# Nanobody substitutions at a mixed aromatic and acidic surface

A site that combines aromatic side chains with an acidic, glycine-containing loop poses two problems: nonpolar surface must be covered, while polar groups stripped of water need new partners. Such a site on 2-polyprenyl-6-hydroxyphenol methylase from Pseudomonadota was the target of a nanobody (VHH). All structures and binding changes were computed, and none was measured in the laboratory.

Target sequence: MSESWDDYAPGWDSNEAVIAYADKAHQALIQVMDPAGFRVLDFGCGTGLLSERLSPSAASIVALDPAPKMIAVLENKGLSNVATITAGLDPKLAAEHPLLTPGFDLIVASSALAFVPDYVETVSLLKQLLKPGGRLIQWDWLKKQDDEGAGFSPHQIRSAMTAAGLVDCTVSTAFSVQAGGDKMDVLMGVARNN

Starting nanobody: QVQLVETGGGLVQAGGSLRLSCAASGNSISRYTLGWYRQAPGKQRELVAAIGILGVAKYADSVQGRFTISRDNAKNAVYLQMNSLTPEDTAVYFCNASVRSRRRGGKLVNYWGQGTQVTVSS

The two are predicted to dock like this:
């Protein structure tokens, strides 16, 4: 059961912390790779803030999110190389959807994987969608071991990516965001499909 | 474990204002979604407002433009400013914190306060 994000769609793109998160995630991506010419999956795309930043350089983007009001905001941005899927990812969709089956050079999951019911299974499905040599990037809140709040420890991200069969996995604290009067750290996990 | 305690309820005249406070303890609320729910006599508990980790808020249609939810992570607190109150706002108001817990296999976990009564007289 996914959280309903639809009622958050108004005001999402104008929130300072949301904008800062998207800007910093995009800058962190650029530091480790050039997305020029890539076929990209934006997993859990929301209103498409990361798709919007990648669209000028990527060859094409498939943006996937189960929240129809979020997808509607993205579609209204008029990004000519972005195609949308309003669905949650499952094994049938991954195996059969014509926008997904060609595979991707890059999959980005920005603040998305913390909200799926089965994290390990979802990472496995994302690995299935990578072309040989393609990379998965995940950004989520840093969680300390004894903390229940949203996010992951570095070990949780590394373990899931490795269990899916991805290689060259790195996990780092990529940036911080000011939110709710607090500085909150964001992990970036990067791994490659053979 | 998060424990939540609401304060600020009471009796107020129609057209008036109240500010509810919810103090959290046992864990930091900074990486939880926070919310206010209400339950009027004979009715089901309903969402009034919620605020995400990054501070984006959502509101029930009946309170949009009149109520404002806010969070202060440094004080470990969440607030509800209620303006232009009407008798239809009379209810017990509950503070909520929620998260999808990786420690519990990704299950959605909810913590609730005991509630505070708001009564709006005509």
């Amino acid at each position: 059961m996914s959280e309903s994000w639809d009622d958050y769609a108004p005001g999402w793109d104008s929130n300072e912390a949301v904008i800062a998160y998207a800007d910093k995630a995009h800058q962190a991506l650029i530091q480790v790779m050039d997305p020029a010419g890539f076929r990209v999956l934006d997993f859990g795309c929301g209103t498409g803030l990361l798709s919007e930043r990648l669209s000028p350089s990527a060859a094409s983007i498939v943006a996937l999110d189960p929240a129809p009001k979020m997808i509607a905001v993205l579609e209204n941005k008029g990004l000519s190389n972005v195609a949308t899927i309003t669905a949650g990812l499952d094994p049938k969709l991954a195996a059969e959807h014509p926008l997904l089956t060609p595979g991707f050079d890059l999959i980005v999951a920005s603040s998305a994987l913390a909200f799926v019911p089965d994290y390990v299974e979802t990472v496995s499905l994302l690995k299935q969608l990578l072309k040989p040599g393609g990379r998965l990037i995940q950004w989520d809140w840093l969680k300390k071991q004894d903390d229940e709040g949203a996010g992951f420890s570095p070990h949780q991200i590394r373990s899931a990516m490795t269990a899916a069969g991805l290689v060259d996995c790195t996990v780092s604290t990529a940036f911080s965001v000011q939110a709710g009067g607090d500085k909150m750290d964001v992990l970036m996990g990067v791994a490659r499909n053979n | 474990q998060v424990q939540l305690v609401e304060t600020g309820g009471g009796l107020v005249q129609a057209g008036g204002s109240l500010r509810l406070s919810c103090a959290a303890s046992g864990n930091s609320i900074s990486r939880y979604t926070l919310g206010w729910y209400r339950q009027a006599p004979g009715k089901q508990r309903e969402l009034v407002a919620a605020i995400g980790i990054l501070g984006v808020a959502k509101y029930a249609d009946s309170v949009q433009g009149r109520f404002t939810i806010s969070r202060d992570n440094a004080k470990n607190a969440v607030y509800l400013q209620m303006n232009s109150l009407t008798p239809e706002d009379t209810a017990v108001y509950f503070c909520n914190a929620s998260v999808r817990s990786r420690r519990r296999g990704g299950k959605l976990v909810n913590y609730w306060g005991q509630g505070t009564q708001v009564t709006v007289s005509s």

Each round modified the parent, the best design up to that point. All substitutions were in the binder, and numbering is sequential along each chain rather than by an antibody scheme.

## Round 1: Arg31 to Asn and Val99 to Arg

In CDR1, Arg31 formed a salt bridge with target Asp147, hydrogen-bonded to the Ala150 backbone and lay against Trp141, Gly149 and Met184. Val99 in CDR3 touched target Glu148 through Ala150. Predicted binding after these substitutions was greatly reduced. The variant could not be placed reliably, so loss of the arginine's network was only a possible cause.

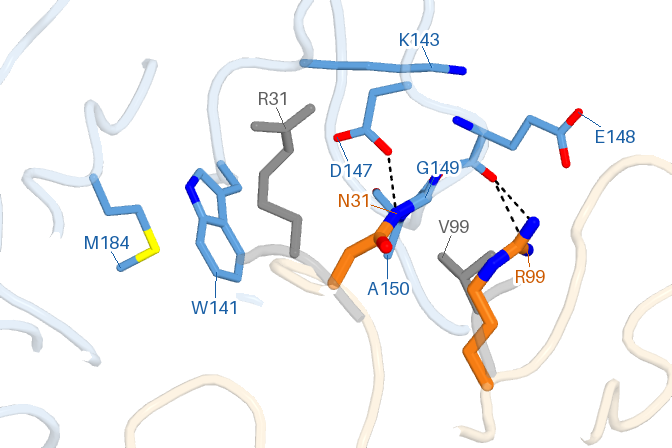
Arg31 to Asn and Val99 to Arg, with old side chains gray, new ones orange and target residues, including Trp141, Asp147 and Glu148, blue. Here and below, any dashes link polar atoms that lie close in one sampled model; the text follows the consensus of the predictions, so the two can differ.

## Round 2: Arg31 to Glu, Gly55 to Glu and Val56 to Ile

Arg31 paired with target Asp147. In CDR2, Gly55 grazed target Asn15, and Val56 contacted target Tyr8, Trp12 and Asn15. Introducing these substitutions sharply decreased predicted affinity. No dependable binding geometry emerged, although added carboxylates might be repelled by this acidic site.

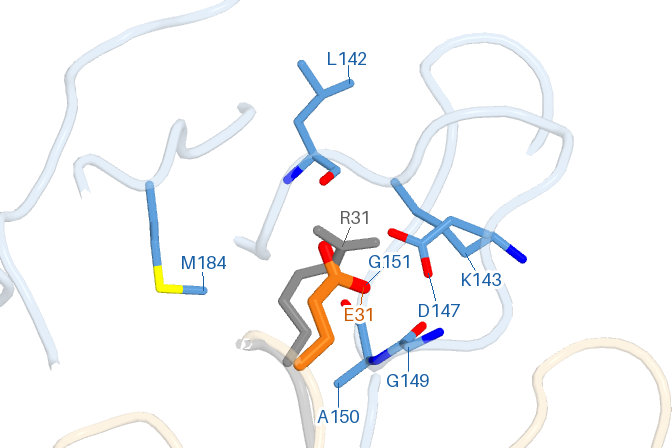
Arg31 to Glu, overlaid on the parent's pose, near target Lys143, Asp147 and Ala150.

## Round 3: Leu108 to Ile

Leu108 in CDR3 had no persistent target contact. Modelled binding strength for the variant seemed level with that of the parent, which was kept. Ile108 likewise found no steady partner, consistent with a conservative exchange outside the interface.

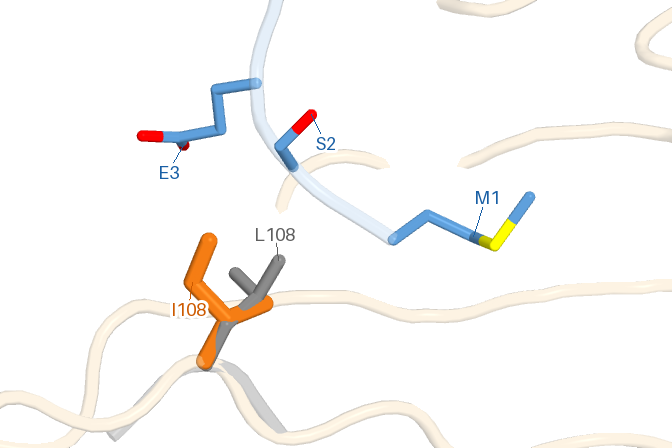
Leu108 to Ile, with target Met1, Ser2 and Glu3.

## Round 4: Arg103 to Asp

Arg103 in CDR3 rested against target Asp146. In the variant, the binder's predicted hold was essentially unchanged, and the parent stayed. Asp103 formed a salt bridge with target Lys143 and a hydrogen bond to Gln156. Losses elsewhere, including the hydrogen bond from binder Tyr32 to target Glu148, may have offset these gains.

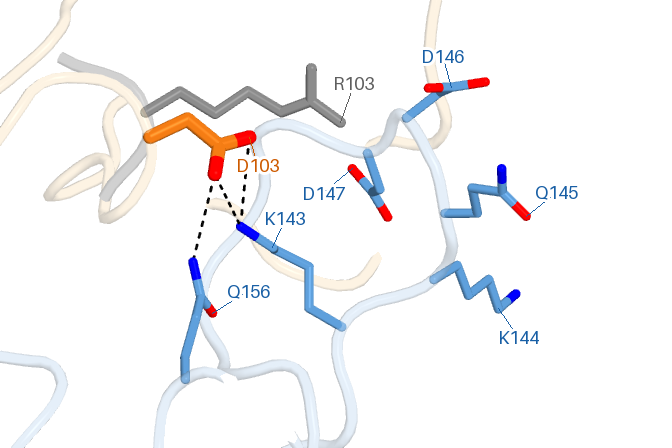
Arg103 to Asp, with target Lys143, Asp146 and Gln156.

## Round 5: Lys58 to Phe

Lys58 in CDR2 lay against target Asp7 and Tyr8. Computed binding after the substitution fell steeply. Phe58 contacted target Trp5 instead, and binder Arg31 lost its salt bridge with target Asp147. Accommodating the ring may have shifted the binder enough to disturb CDR1.

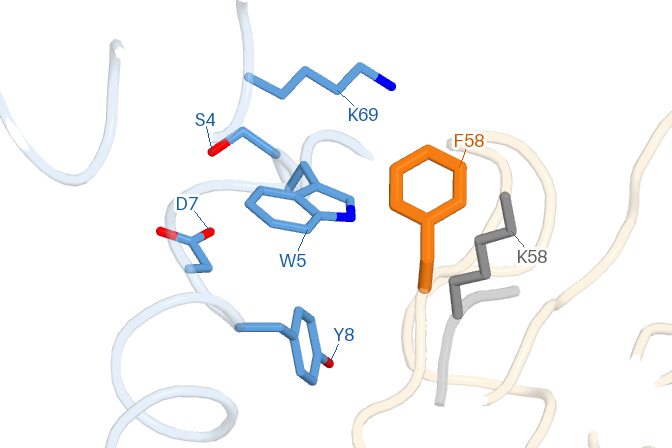
Lys58 to Phe, with target Trp5, Asp7 and Tyr8.

## Round 6: Thr33 to Ile, Gly52 to Ala and Arg102 to Val

Thr33 in CDR1 and Gly52 in CDR2 only brushed target Tyr8. Arg102 in CDR3 touched target Phe152 and hydrogen-bonded to the Ala114 and Val116 backbones. Introducing the three substitutions increased predicted affinity, and the variant became the parent.

Ile33 packed against target Trp5 and Ala52 against target Tyr8, while Val102 kept only the contact with target Phe152. Binder Leu54 also reached target Tyr21. Better nonpolar coverage of the aromatic rings probably helped, but no substitution could be credited individually.

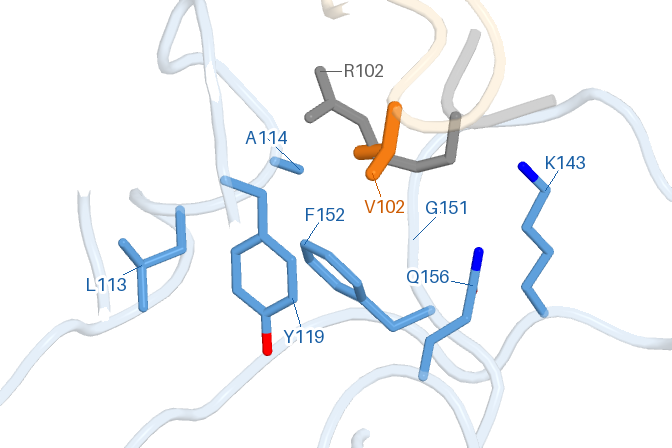
Arg102 to Val, with target Ala114 and Phe152.

## Round 7: Gly55 to His and Val56 to Tyr

Gly55 skimmed target Asn15, and Val56 sat among target Tyr8, Gly11, Trp12 and Asn15. Predicted binding strength seemed far lower than for the parent. No reliable complex was obtained; one or both rings may have overcrowded this part of CDR2.

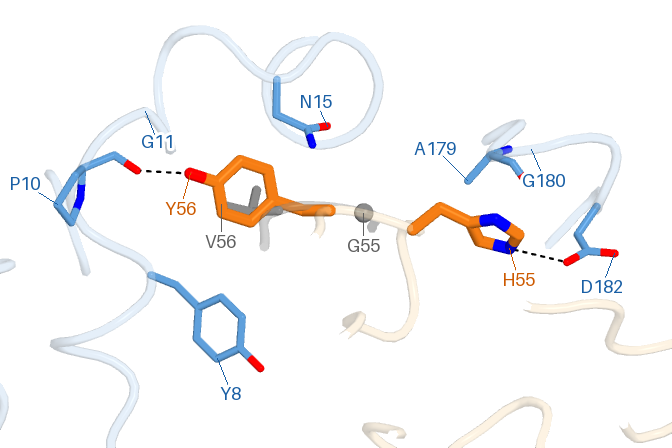
Gly55 to His and Val56 to Tyr, with target Tyr8, Gly11 and Asn15.

## Round 8: Ser98 to Asn

Ser98 in CDR3 made no lasting target contact. The variant's computed hold on the target was about the same, and the parent was retained. Asn98 also remained unengaged, which probably explained the indifference.

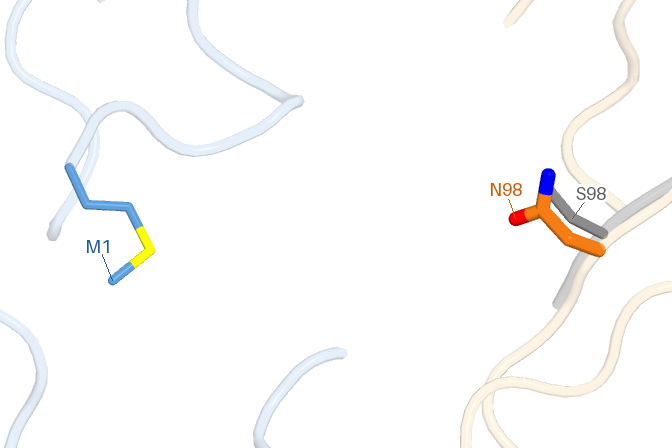
Ser98 to Asn, with target Met1.

## Round 9: Lys58 to Asn and Ser98 to Gly

Lys58 hydrogen-bonded to target Ser4 and touched Asp7 and Tyr8, whereas Ser98 had no regular partner. Predicted binding after these substitutions was little changed, and neither was kept. Asn58 preserved the packing and hydrogen-bonded to target Tyr8, while Gly98 grazed target Met1. A positive charge at position 58 therefore appeared dispensable.

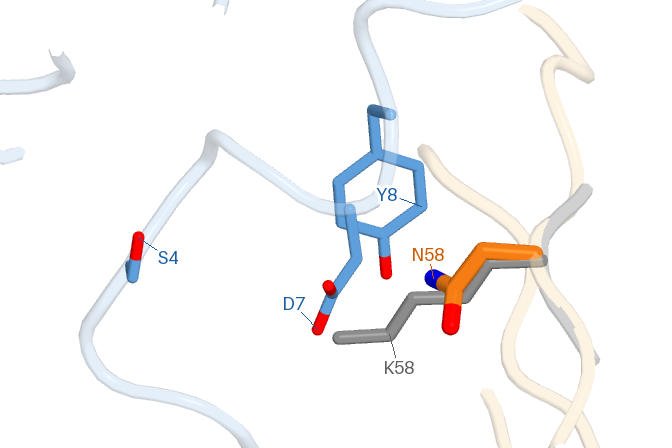
Lys58 to Asn, with target Ser4, Asp7 and Tyr8.

## Round 10: Gly105 to Tyr

Gly105 in CDR3 made only glancing contact with target Pro117. Introducing tyrosine left predicted affinity about the same, so the parent stood. The ring merely brushed target Pro117 and Asp118, presumably burying little surface.

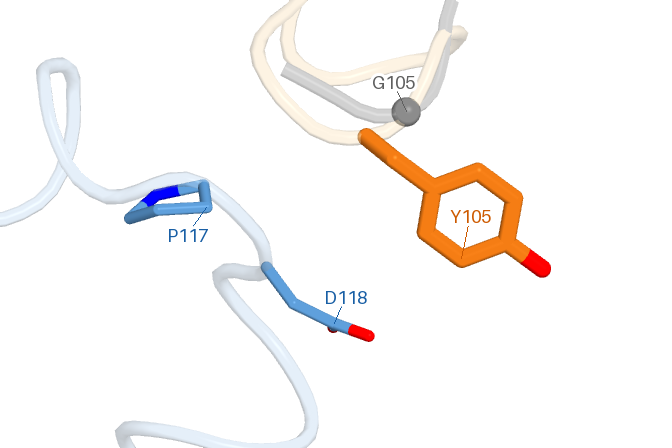
Gly105 to Tyr, with target Pro117 and Asp118.

## Round 11: Val99 to Ala and Leu108 to Ile

Val99 contacted target Gly149 and Ala150, while Leu108 lacked a stable partner. Modelled binding strength seemed higher than for the parent, and both substitutions were carried forward.

Ala99 still touched target Gly149, and Ile108 just reached target Glu3. Binder Tyr32 gained hydrogen bonds to the target backbone at Glu148 and Gly149, suggesting that the acidic loop had settled more snugly against CDR1. The neutral result of round 3 pointed toward Ala99 as the cause, although that test used a different parent.

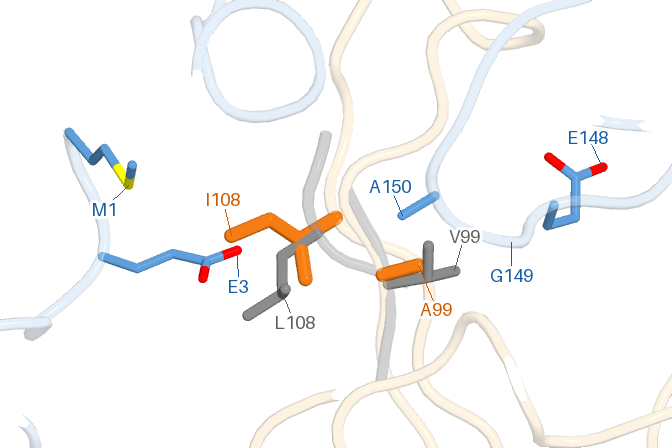
Val99 to Ala and Leu108 to Ile, with target Glu3, Glu148, Gly149 and Ala150.

## Round 12: Arg31 to Lys and Gly106 to Leu

Arg31 bridged to target Asp147 and hydrogen-bonded to the Gly149 and Ala150 backbones. Gly106 in CDR3 lightly touched target Pro117. In the variant, the predicted hold was much weaker.

Lys31 stayed against target Trp141 but lost the salt bridge, suggesting that an amine could not replace the branched guanidinium group. Leu106 contacted target Ala114 and Val116, while binder Arg100 lost its hydrogen bond to the backbone of target Phe115. Either substitution could have been responsible.

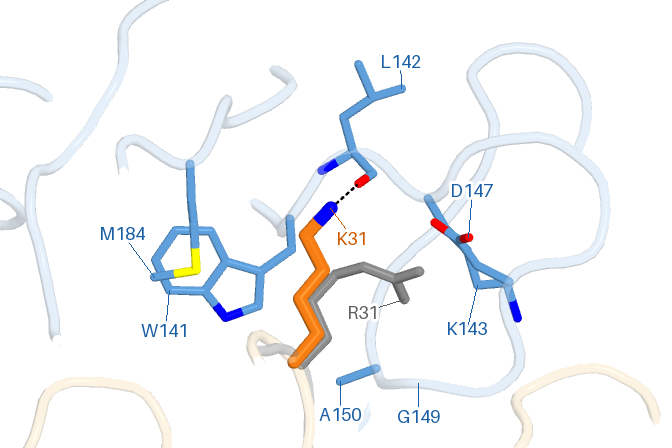
Arg31 to Lys, with target Trp141, Asp147 and Ala150.

## Round 13: Ser30 to Leu, Ala99 to Phe and Arg103 to Asn

Ser30 in CDR1 touched target Met184, Ala99 touched target Gly149, and Arg103 now formed salt bridges with target Asp146 and Glu148. Computed binding after these substitutions was roughly unchanged, and the parent remained.

Leu30 added contact with target Asp182 and Phe99 with target Glu148, while Asn103 hydrogen-bonded to target Gln156. These gains may have balanced the loss of the salt bridges and of the bonds from binder Tyr32 to the target backbone.

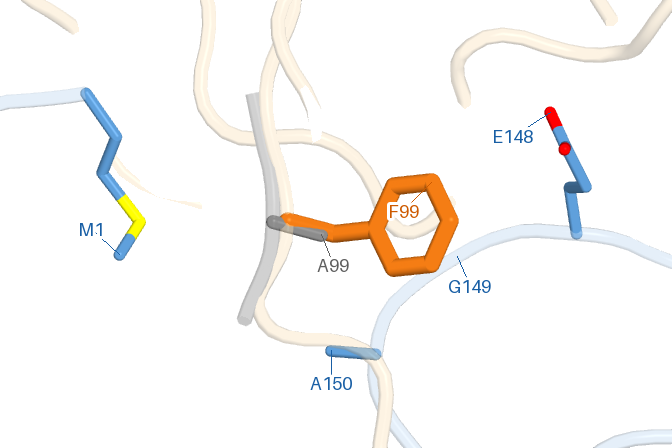
Ala99 to Phe, with target Glu148, Gly149 and Ala150.

## Round 14: Gly106 to Val

Gly106 lay at the fringe of target Pro117. Introducing valine decreased predicted affinity. Val106 packed against that proline, but binder Arg100 lost contact with target Val116, and binder Tyr32 lost its bond to the backbone of target Glu148. A branched residue may have distorted a CDR3 conformation that glycine permitted.

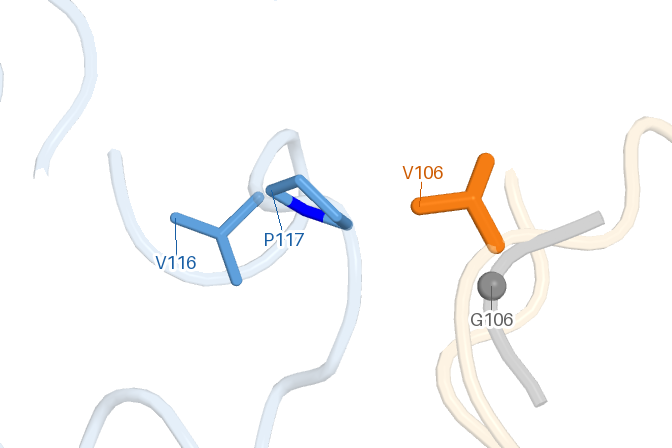
Gly106 to Val, with target Val116 and Pro117.

## Round 15: Arg103 to Asp

In this parent, Arg103 was paired with target Asp146 and Glu148. Predicted binding strength for the variant seemed higher, and it became the parent.

Asp103 engaged target Lys143 and Gln156 as in round 4, despite the like charge of nearby Asp146. This time binder Tyr32 kept its hydrogen bonds, and binder Tyr111 replaced Ser101 in bonding to target Glu148. The benefit apparently depended on the substitutions adopted in between, although the contacts did not fully explain why.

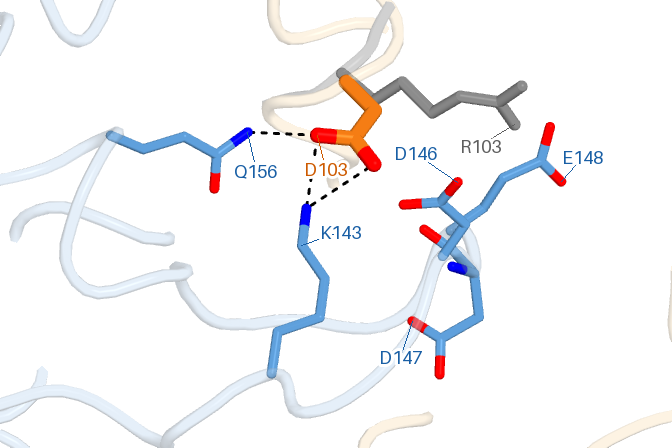
Arg103 to Asp, with target Lys143, Asp146, Glu148 and Gln156.

## Round 16: Arg100 to Met, Asp103 to Lys and Gly106 to Phe

Arg100 in CDR3 lay along target Phe115 through Pro117 and hydrogen-bonded to the Phe115 backbone. Asp103 engaged target Lys143 and Gln156, and Gly106 grazed target Pro117. The variant's modelled hold was far weaker, and the parent was kept.

Met100 touched target Ala114 and Phe115 without the hydrogen bond, Lys103 scarcely reached target Asp147, and Phe106 met target Tyr119. The new packing probably failed to repay the lost polar contacts and glycine flexibility, but these effects were not separated.

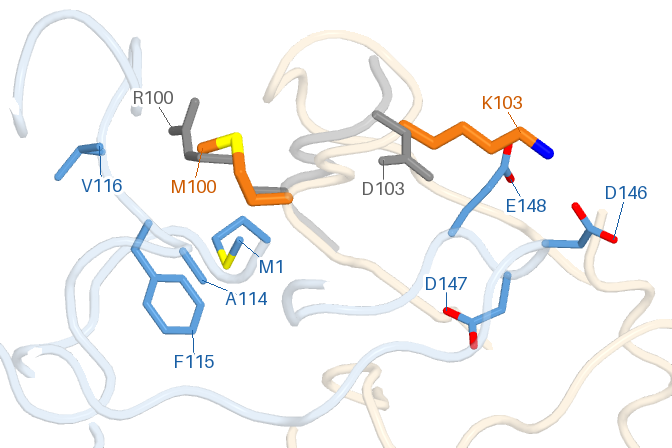
Arg100 to Met and Asp103 to Lys, with target Ala114, Phe115 and Asp147.

## The resulting design and the preferences of the site

The best design came from round 15 and was predicted to bind far better than the starting nanobody. It carried Thr33 to Ile, Gly52 to Ala, Val99 to Ala, Arg102 to Val, Arg103 to Asp and Leu108 to Ile.

Final sequence: QVQLVETGGGLVQAGGSLRLSCAASGNSISRYILGWYRQAPGKQRELVAAIAILGVAKYADSVQGRFTISRDNAKNAVYLQMNSLTPEDTAVYFCNASARSVDRGGKIVNYWGQGTQVTVSS

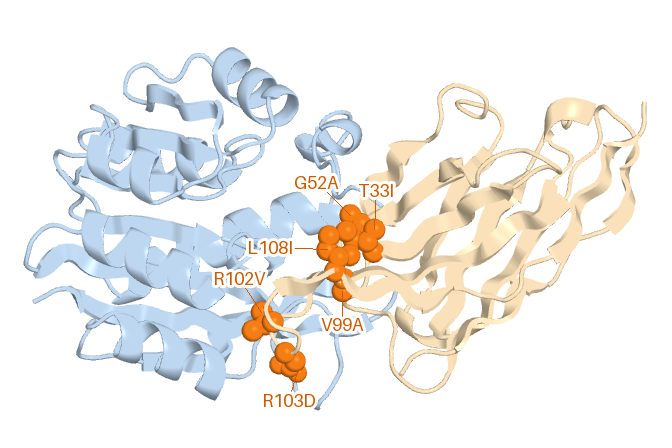
The final complex, with the target pale blue, the binder pale orange and side chains differing from the start as orange spheres.

At the acidic loop, the predictions favored well-placed polar groups: binder Arg31 against target Asp147 and the adjoining backbone, Tyr32 along target Glu148 and Gly149, and, in the later parent, Asp103 facing target Lys143 and Gln156. Nearby, the best designs retained Arg100 as a hydrogen-bond donor to the backbone of target Phe115.

Against the target's aromatic rings, they favored aliphatic binder residues: Ile33, Ala52 and Val102, introduced together, alongside the original Ile53, Leu54 and Val56. Binder position 58 accepted lysine or asparagine. Alanine at 99 was favored together with Ile108, although phenylalanine was tolerated in another combination, and changes at 98 and 105 offered little.

The predictions argued most directly against phenylalanine at binder position 58 and valine at 106, and every variant lacking Gly106 fared worse. Replacing Arg31, even with lysine, replacing Arg100, and enlarging Gly55 and Val56 were also disfavored, though only on the evidence of combined substitutions.